# Antibody variants against a HicB family protein

The target is a HicB family protein from Negativicutes, whose residues are written without a prefix: MKEDLQYYMSLPYREVIEADPSGGFVGHIAELPGCITQAETKTALLDLLDDAKEEWLAAALEDGVAIPEPARAEDYSGRFNLRLPKSLHKDLALTAKMEGVSLNQLAMCLIAGGLKASAAKQ

The starting antibody Fv has heavy (H:) and light (L:) chains, each numbered sequentially: VH: QVQLVQSGAEVKKPGSSVKVSCKASGGTRSDPAISWVRQAPGQGLEYLGEVYPKRGITNYNKKFKGRVTITADKSTSTAYMELSSLRSEDTAVYYCAREADDRDFSSRDLAYWGQGTMVTVSS VL: DVVMTQSPLSLPVTLGQPASISCRSSQSLVGIQDITFLNWFQQRPGQSPRRLIYKASNRASGVPDRFSGSGSGTDFTLKISRVEAEDVGVYYCMQNRTLQVTFGQGTKLEIK

The predicted pose of the binder on its target:
Amino acid sequence: MKEDLQYYMSLPYREVIEADPSGGFVGHIAELPGCITQAETKTALLDLLDDAKEEWLAAALEDGVAIPEPARAEDYSGRFNLRLPKSLHKDLALTAKMEGVSLNQLAMCLIAGGLKASAAKQ
Amino acid sequence: QVQLVQSGAEVKKPGSSVKVSCKASGGTRSDPAISWVRQAPGQGLEYLGEVYPKRGITNYNKKFKGRVTITADKSTSTAYMELSSLRSEDTAVYYCAREADDRDFSSRDLAYWGQGTMVTVSS
Amino acid sequence: DVVMTQSPLSLPVTLGQPASISCRSSQSLVGIQDITFLNWFQQRPGQSPRRLIYKASNRASGVPDRFSGSGSGTDFTLKISRVEAEDVGVYYCMQNRTLQVTFGQGTKLEIK
Repeated sequence: MKEDLQYYMSLPYREVIEADPSGGFVGHIAELPGCITQAETKTALLDLLDDAKEEWLAAALEDGVAIPEPARAEDYSGRFNLRLPKSLHKDLALTAKMEGVSLNQLAMCLIAGGLKASAAKQ
Repeated sequence: QVQLVQSGAEVKKPGSSVKVSCKASGGTRSDPAISWVRQAPGQGLEYLGEVYPKRGITNYNKKFKGRVTITADKSTSTAYMELSSLRSEDTAVYYCAREADDRDFSSRDLAYWGQGTMVTVSS
Repeated sequence: DVVMTQSPLSLPVTLGQPASISCRSSQSLVGIQDITFLNWFQQRPGQSPRRLIYKASNRASGVPDRFSGSGSGTDFTLKISRVEAEDVGVYYCMQNRTLQVTFGQGTKLEIK
């Protein structure tokens, strides 16, 4: 189903903003290649980034180019199969028992913590 | 097609100000930035700053210590560059330039250029 | 500010021969989304600058394929495979990686 500009503008595209070591701020739309802008202040950057997103999407619609959509949690079941070395499986199971939680609960917490640490490193 | 047309040549005295206009037309983007670049006779190119005409957002070359003011009139699609406290060193051709008009643009990529405006500062 | 240094500053070339112009930046021009923010401009005598290359290696619309750009990080090259008479002029590199846009000093290409 092909949609219009308003549909895509309503999607939860990820706006990423970084301070630039040379001064000012750089922003981009994670899912939209080349949708990048820069400004002296965060306020100006957010304003320019909204405009850049709209212009990128409008041009892509006019050109008939496939438009990436942001990933949504509804697109994932929350289940996957994990194979572990026997020693790691043992360590995880024993730690979960000592902590009074299920193996699944401990694994989920460790995965969440690892992902957060990875994002903070940049 | 994107076009940038600038105001005519100016002769100014030291200490005065000059205001150069750049009328932009054509293209499909809603608010592309207009930049200003100057070139002293026989010299290279020097960036002065930019404006996003509809949003009013500006960025300036800090070398000019607030002597440059860049504005726009969104109703006429015209950008202006005003340089104050003129010195003989400000004698140059002043160009306006615009970002590219496709999805492959980047901020301040200066894809289109006006014809230039000669500003002569003489005592 | 990012300093852009071109070499040579003067480049006499025989018609039909290749030409190569170097540009070096004082810091990496690789920015967000792994894009290299380096551009090349041509200014023919008496004319406004014209963009030749953007994002280090992409030819701008209407630019002949004898022009090519290459390079990485801080070192960049503009090449003309066969110089023609209309290629006479001054060539500038420019970085738009930062808000403070800067140009190289220019390279004057002349036919000898």

All structures and effects on binding described here are computed predictions, not laboratory measurements.

## Round 1: H:D31Y/H:R103Y

The variant H:D31Y/H:R103Y is predicted to bind more tightly than the starting design. In CDR-H3, H:R103 lies against A59 and A60 and forms a salt bridge with D63, whereas tyrosine rests on W56 and V65, a hydrophobic patch that plausibly suits an aromatic ring. In CDR-H1, H:Y31 gives up a backbone hydrogen bond to E55, while H:K54 in CDR-H2 gains salt bridges with D51 and E54. Either replacement could be responsible, and both enter the parent sequence, on which the next variant is built.

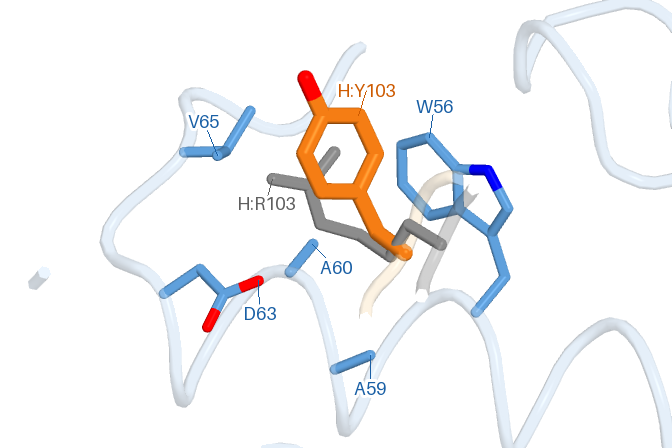
H:R103Y beside W56, A59, A60, D63 and V65, with the old side chain gray, the new one orange and target residues blue. Only one of the repeated predictions is pictured each time, with dashes for its possible hydrogen bonds; the text goes by what most predictions agree on, which may be fewer bonds.

## Round 2: H:R29S/L:T98N

With H:R29S/L:T98N, predicted binding is reduced. Serine in CDR-H1 offers E55 a hydrogen bond in place of arginine's salt bridge. In CDR-L3, L:98 only grazes the target with either side chain. The lost charge pair is the likelier cause, although the replacements are not tested separately. The parent sequence stays.

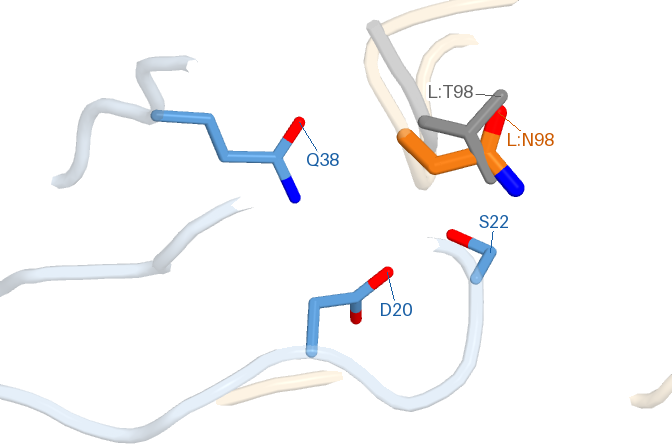
L:T98N near target residues D20, S22 and Q38.

## Round 3: H:Y31S/H:S107P

The pair H:Y31S/H:S107P comes out ahead in the prediction. H:S31 restores the backbone hydrogen bond to E55, and its neighbors H:R29 and H:S30 also engage that glutamate more fully. In CDR-H3, proline trades a hydrogen bond to T37 for packing against I36 and T37, and may stiffen the loop. The gain could come from either loop, and both replacements are carried forward.

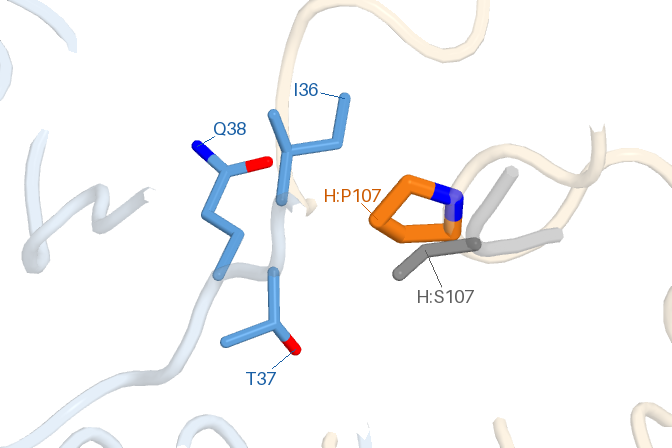
H:S107P with target residues I36, T37 and Q38.

## Round 4: H:P32A

Predicted binding is essentially unchanged by H:P32A. This CDR-H1 proline only brushes E55, and alanine makes no lasting contact. Nearby, H:S31 gains a hydrogen bond to E55 as H:S30 loses one, suggesting that the loop simply redistributes its contacts. The parent sequence keeps proline.

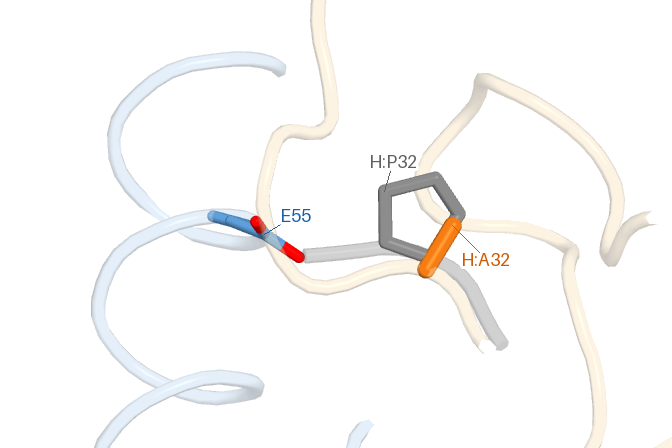
H:P32A next to target residue E55.

## Round 5: L:I32L

The L:I32L variant ranks level with the parent sequence. In CDR-L1, both isomers lie against the target strand residues V26, G27, H28 and I36. Leucine also reaches E18, without evident benefit, so the site appears to accept either aliphatic shape. Isoleucine is retained.

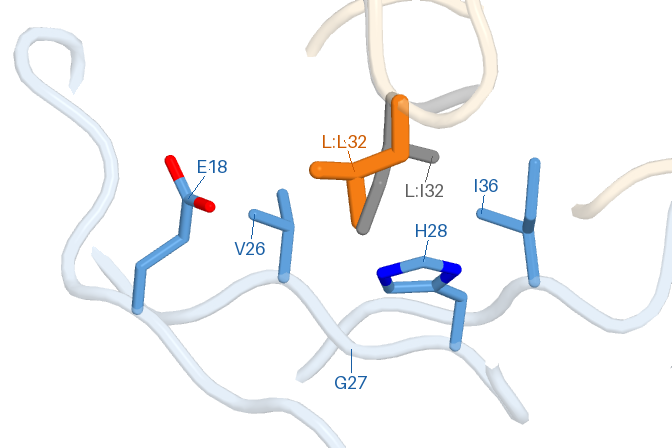
L:I32L among target residues E18, V26, G27, H28 and I36.

## Round 6: H:R55Y/L:R97N

A large predicted loss follows H:R55Y/L:R97N. In CDR-H2, H:R55 forms salt bridges with D47 and D51 on a target helix. Tyrosine keeps the hydrogen bond to the backbone of D47 and packs more widely, but cannot pair with these charges. In CDR-L3, L:N97 exchanges a salt bridge with D20 for a backbone hydrogen bond to Q38. Neutral contacts seem a poor substitute at these acidic sites, though each replacement's share is unknown. Neither is kept.

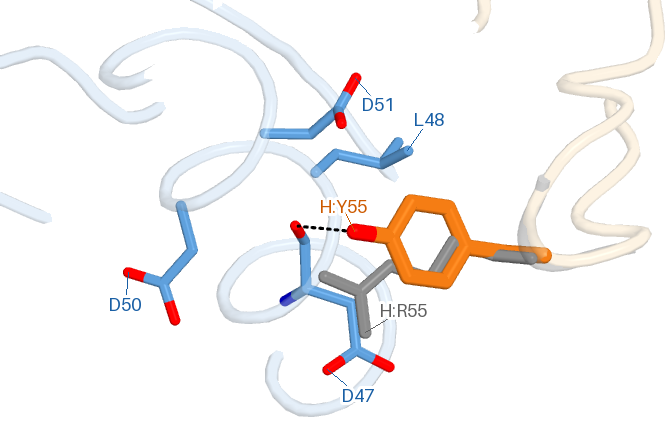
H:R55Y beside target residues D47, L48, D50 and D51.

## Round 7: L:L99N

The single replacement L:L99N is predicted to make the antibody bind more weakly. Leucine in CDR-L3 lies across Q38, A39 and E40, while asparagine makes only a hydrogen bond to E40. The side chains are similar in size, which suggests that nonpolar packing is worth more here than the polar bond. Leucine stays.

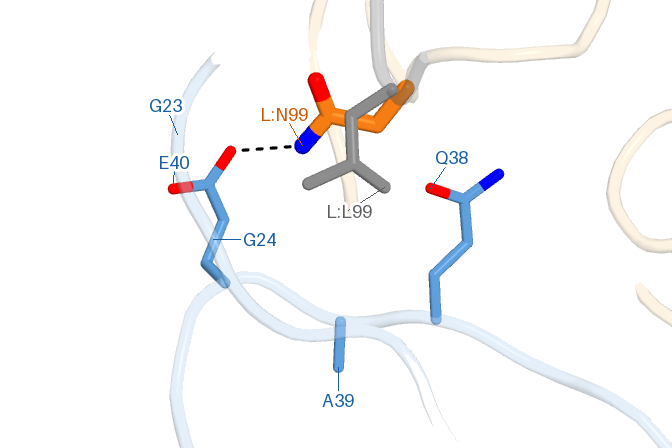
L:L99N with target residues G23, G24, Q38, A39 and E40.

## Round 8: H:R108K

H:R108K brings neither a predicted gain nor a loss. Lysine preserves the hydrogen bond from this CDR-H3 position to Q38, so either long, basic side chain appears to serve. The parent sequence keeps arginine.

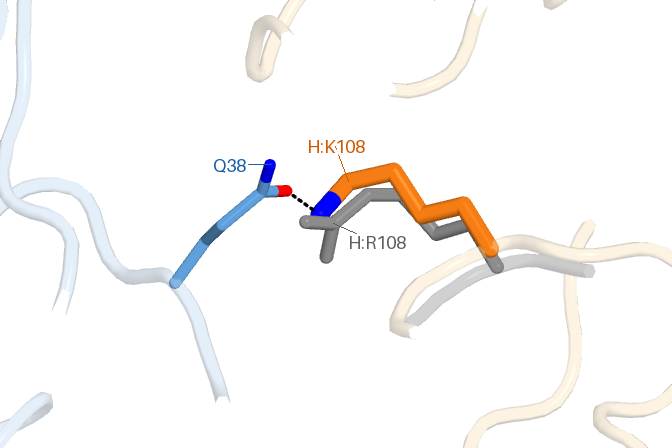
H:R108K and target residue Q38.

## Round 9: L:I32V/L:Q33N

The double replacement L:I32V/L:Q33N comes out about even in the prediction. Valine still meets H28 and I36 but no longer reaches V26 or G27. Asparagine keeps the hydrogen bond to the backbone of G34, while losing glutamine's packing and its bonds to H28 and the backbone of target L32. The contacts do not explain why this thinner CDR-L1 interface fares equally well. Neither replacement is adopted.

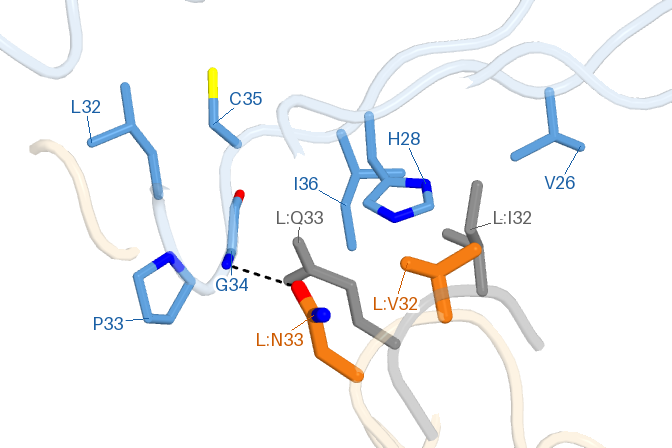
L:I32V/L:Q33N with target residues including V26, H28, G34 and I36.

## Round 10: H:R29Q/H:S31D

H:R29Q/H:S31D falls far behind the parent sequence in the prediction. Glutamine still lies against E55 but forms no salt bridge. Aspartate keeps the backbone hydrogen bond to E55, yet places a negative charge near D51, which loses its salt bridge with H:K54. H:E99 also comes close to E55. Together the replacements probably make CDR-H1 too negative for this acidic helix, and both are discarded.

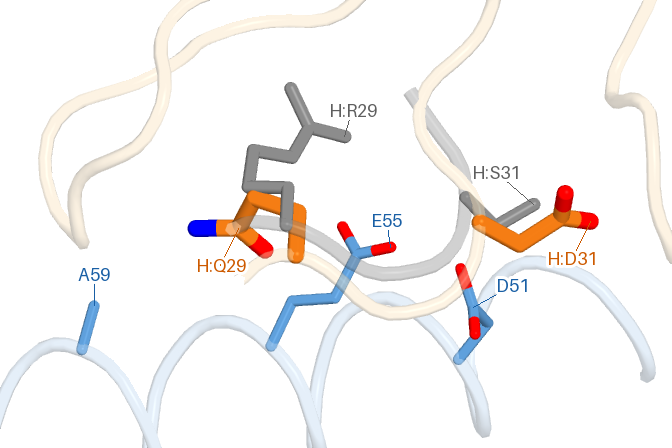
H:R29Q/H:S31D near target residues D51, E55 and A59.

## Round 11: H:D102G

Predicted binding improves with H:D102G. The aspartate has no stable target contact and glycine only skims A59, so the effect appears indirect. Elsewhere in CDR-H3, H:Y103 now also lies against A60 and D63, and H:F105 meets A52. Glycine may let the loop settle closer, and removing a negative charge near an acidic surface may also help. The replacement joins the parent sequence.

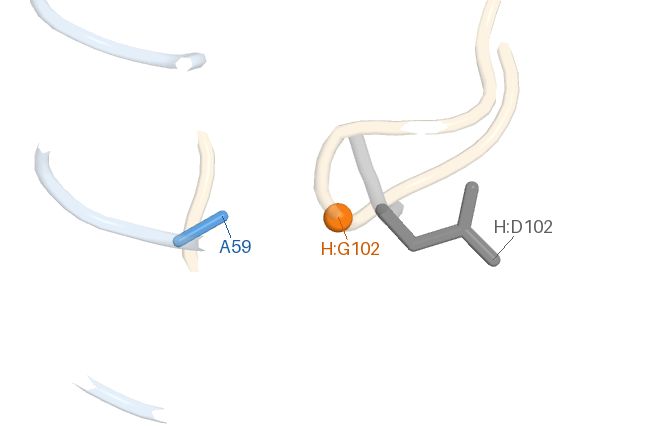
H:D102G beside target residue A59.

## Round 12: H:R29V/H:R108G

The H:R29V/H:R108G variant ranks lower in predicted binding. Neither new residue holds a contact with the target, so the salt bridge with E55 and the hydrogen bond to Q38 both disappear. H:S30 and H:S31 also lose their backbone hydrogen bonds to E55. New contacts elsewhere, including a salt bridge from H:K54 to E54, apparently do not compensate. Either replacement may contribute, and both arginines remain.

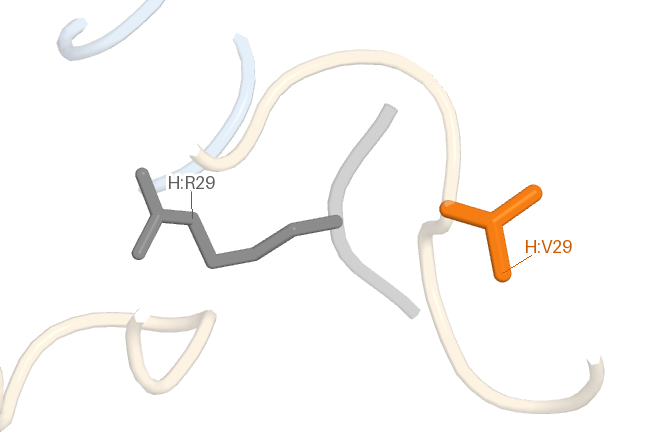
H:R29V, with the previous binder overlaid on the new pose.

## Round 13: H:P32K

H:P32K leaves predicted binding much as it was. Like proline, lysine makes only glancing contact with E55, and it forms no salt bridge. As with alanine, the neighboring contacts shift without net effect. A positive charge probably needs a well-placed partner to be useful. The parent sequence is unchanged.

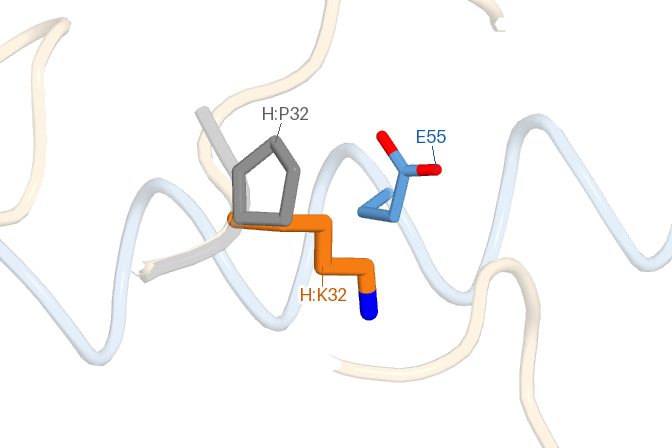
H:P32K near target residue E55.

## Round 14: L:N96S

The L:N96S variant is predicted to bind about as tightly as the parent sequence. Either side chain at this CDR-L3 position scarcely reaches Q38, consistent with a peripheral role. The contact between H:F105 and A52 lapses without apparent cost. Asparagine is kept.

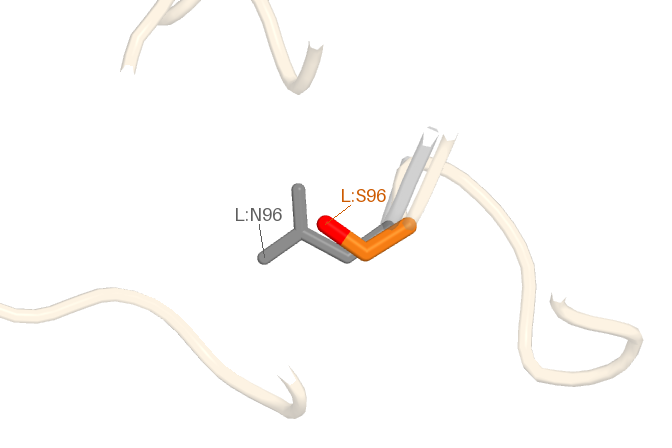
Close-up of the L:N96S replacement.

## The resulting design

The best design overall is the parent sequence from round 11, which differs from the start by H:D31S/H:D102G/H:R103Y/H:S107P. It ranks far higher in predicted binding, and its interface is modelled with confidence.

Its sequence is: VH: QVQLVQSGAEVKKPGSSVKVSCKASGGTRSSPAISWVRQAPGQGLEYLGEVYPKRGITNYNKKFKGRVTITADKSTSTAYMELSSLRSEDTAVYYCAREADGYDFSPRDLAYWGQGTMVTVSS VL: DVVMTQSPLSLPVTLGQPASISCRSSQSLVGIQDITFLNWFQQRPGQSPRRLIYKASNRASGVPDRFSGSGSGTDFTLKISRVEAEDVGVYYCMQNRTLQVTFGQGTKLEIK

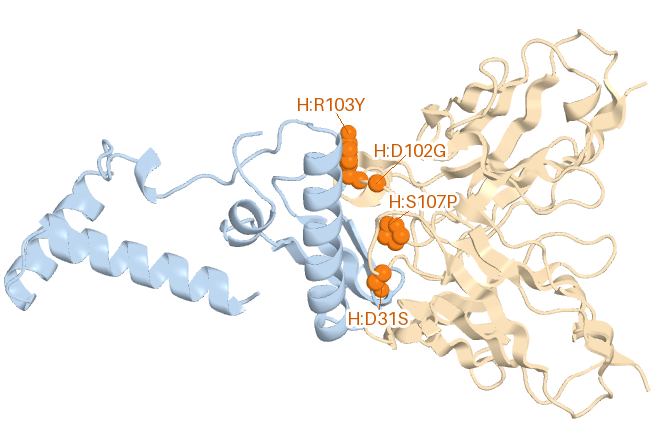
The whole final complex, with the target pale blue, the binder pale orange and side chains that differ from the start as orange spheres.

## What this target wants from a binder

The predictions favor basic side chains that reach the target's carboxylates: H:R29 at E55, H:K54 at D51, H:R55 at D47 and D51, and L:R97 at D20. This rests on modelled contacts and paired replacements, so the worth of each salt bridge is uncertain. Small, neutral serines at H:30 and H:31 accompany good hydrogen bonding to E55.

In CDR-H3, the favored combination is glycine at H:102, an aromatic ring at H:103 against W56 and V65, and proline at H:107 against I36 and T37. Arginine or lysine at H:108 supplies a hydrogen bond to Q38. On the light chain, L:99 does better with nonpolar leucine than with asparagine, while L:32 appears to accept several aliphatic residues. H:Y52 and H:I57 cover target L48, though neither is varied.

The predictions argue against stripping the paired arginines, placing aspartate at H:31 or H:102, and trading the packing at L:99 for a hydrogen bond. The replacements tried at the marginal positions H:32 and L:96 offer no predicted gain.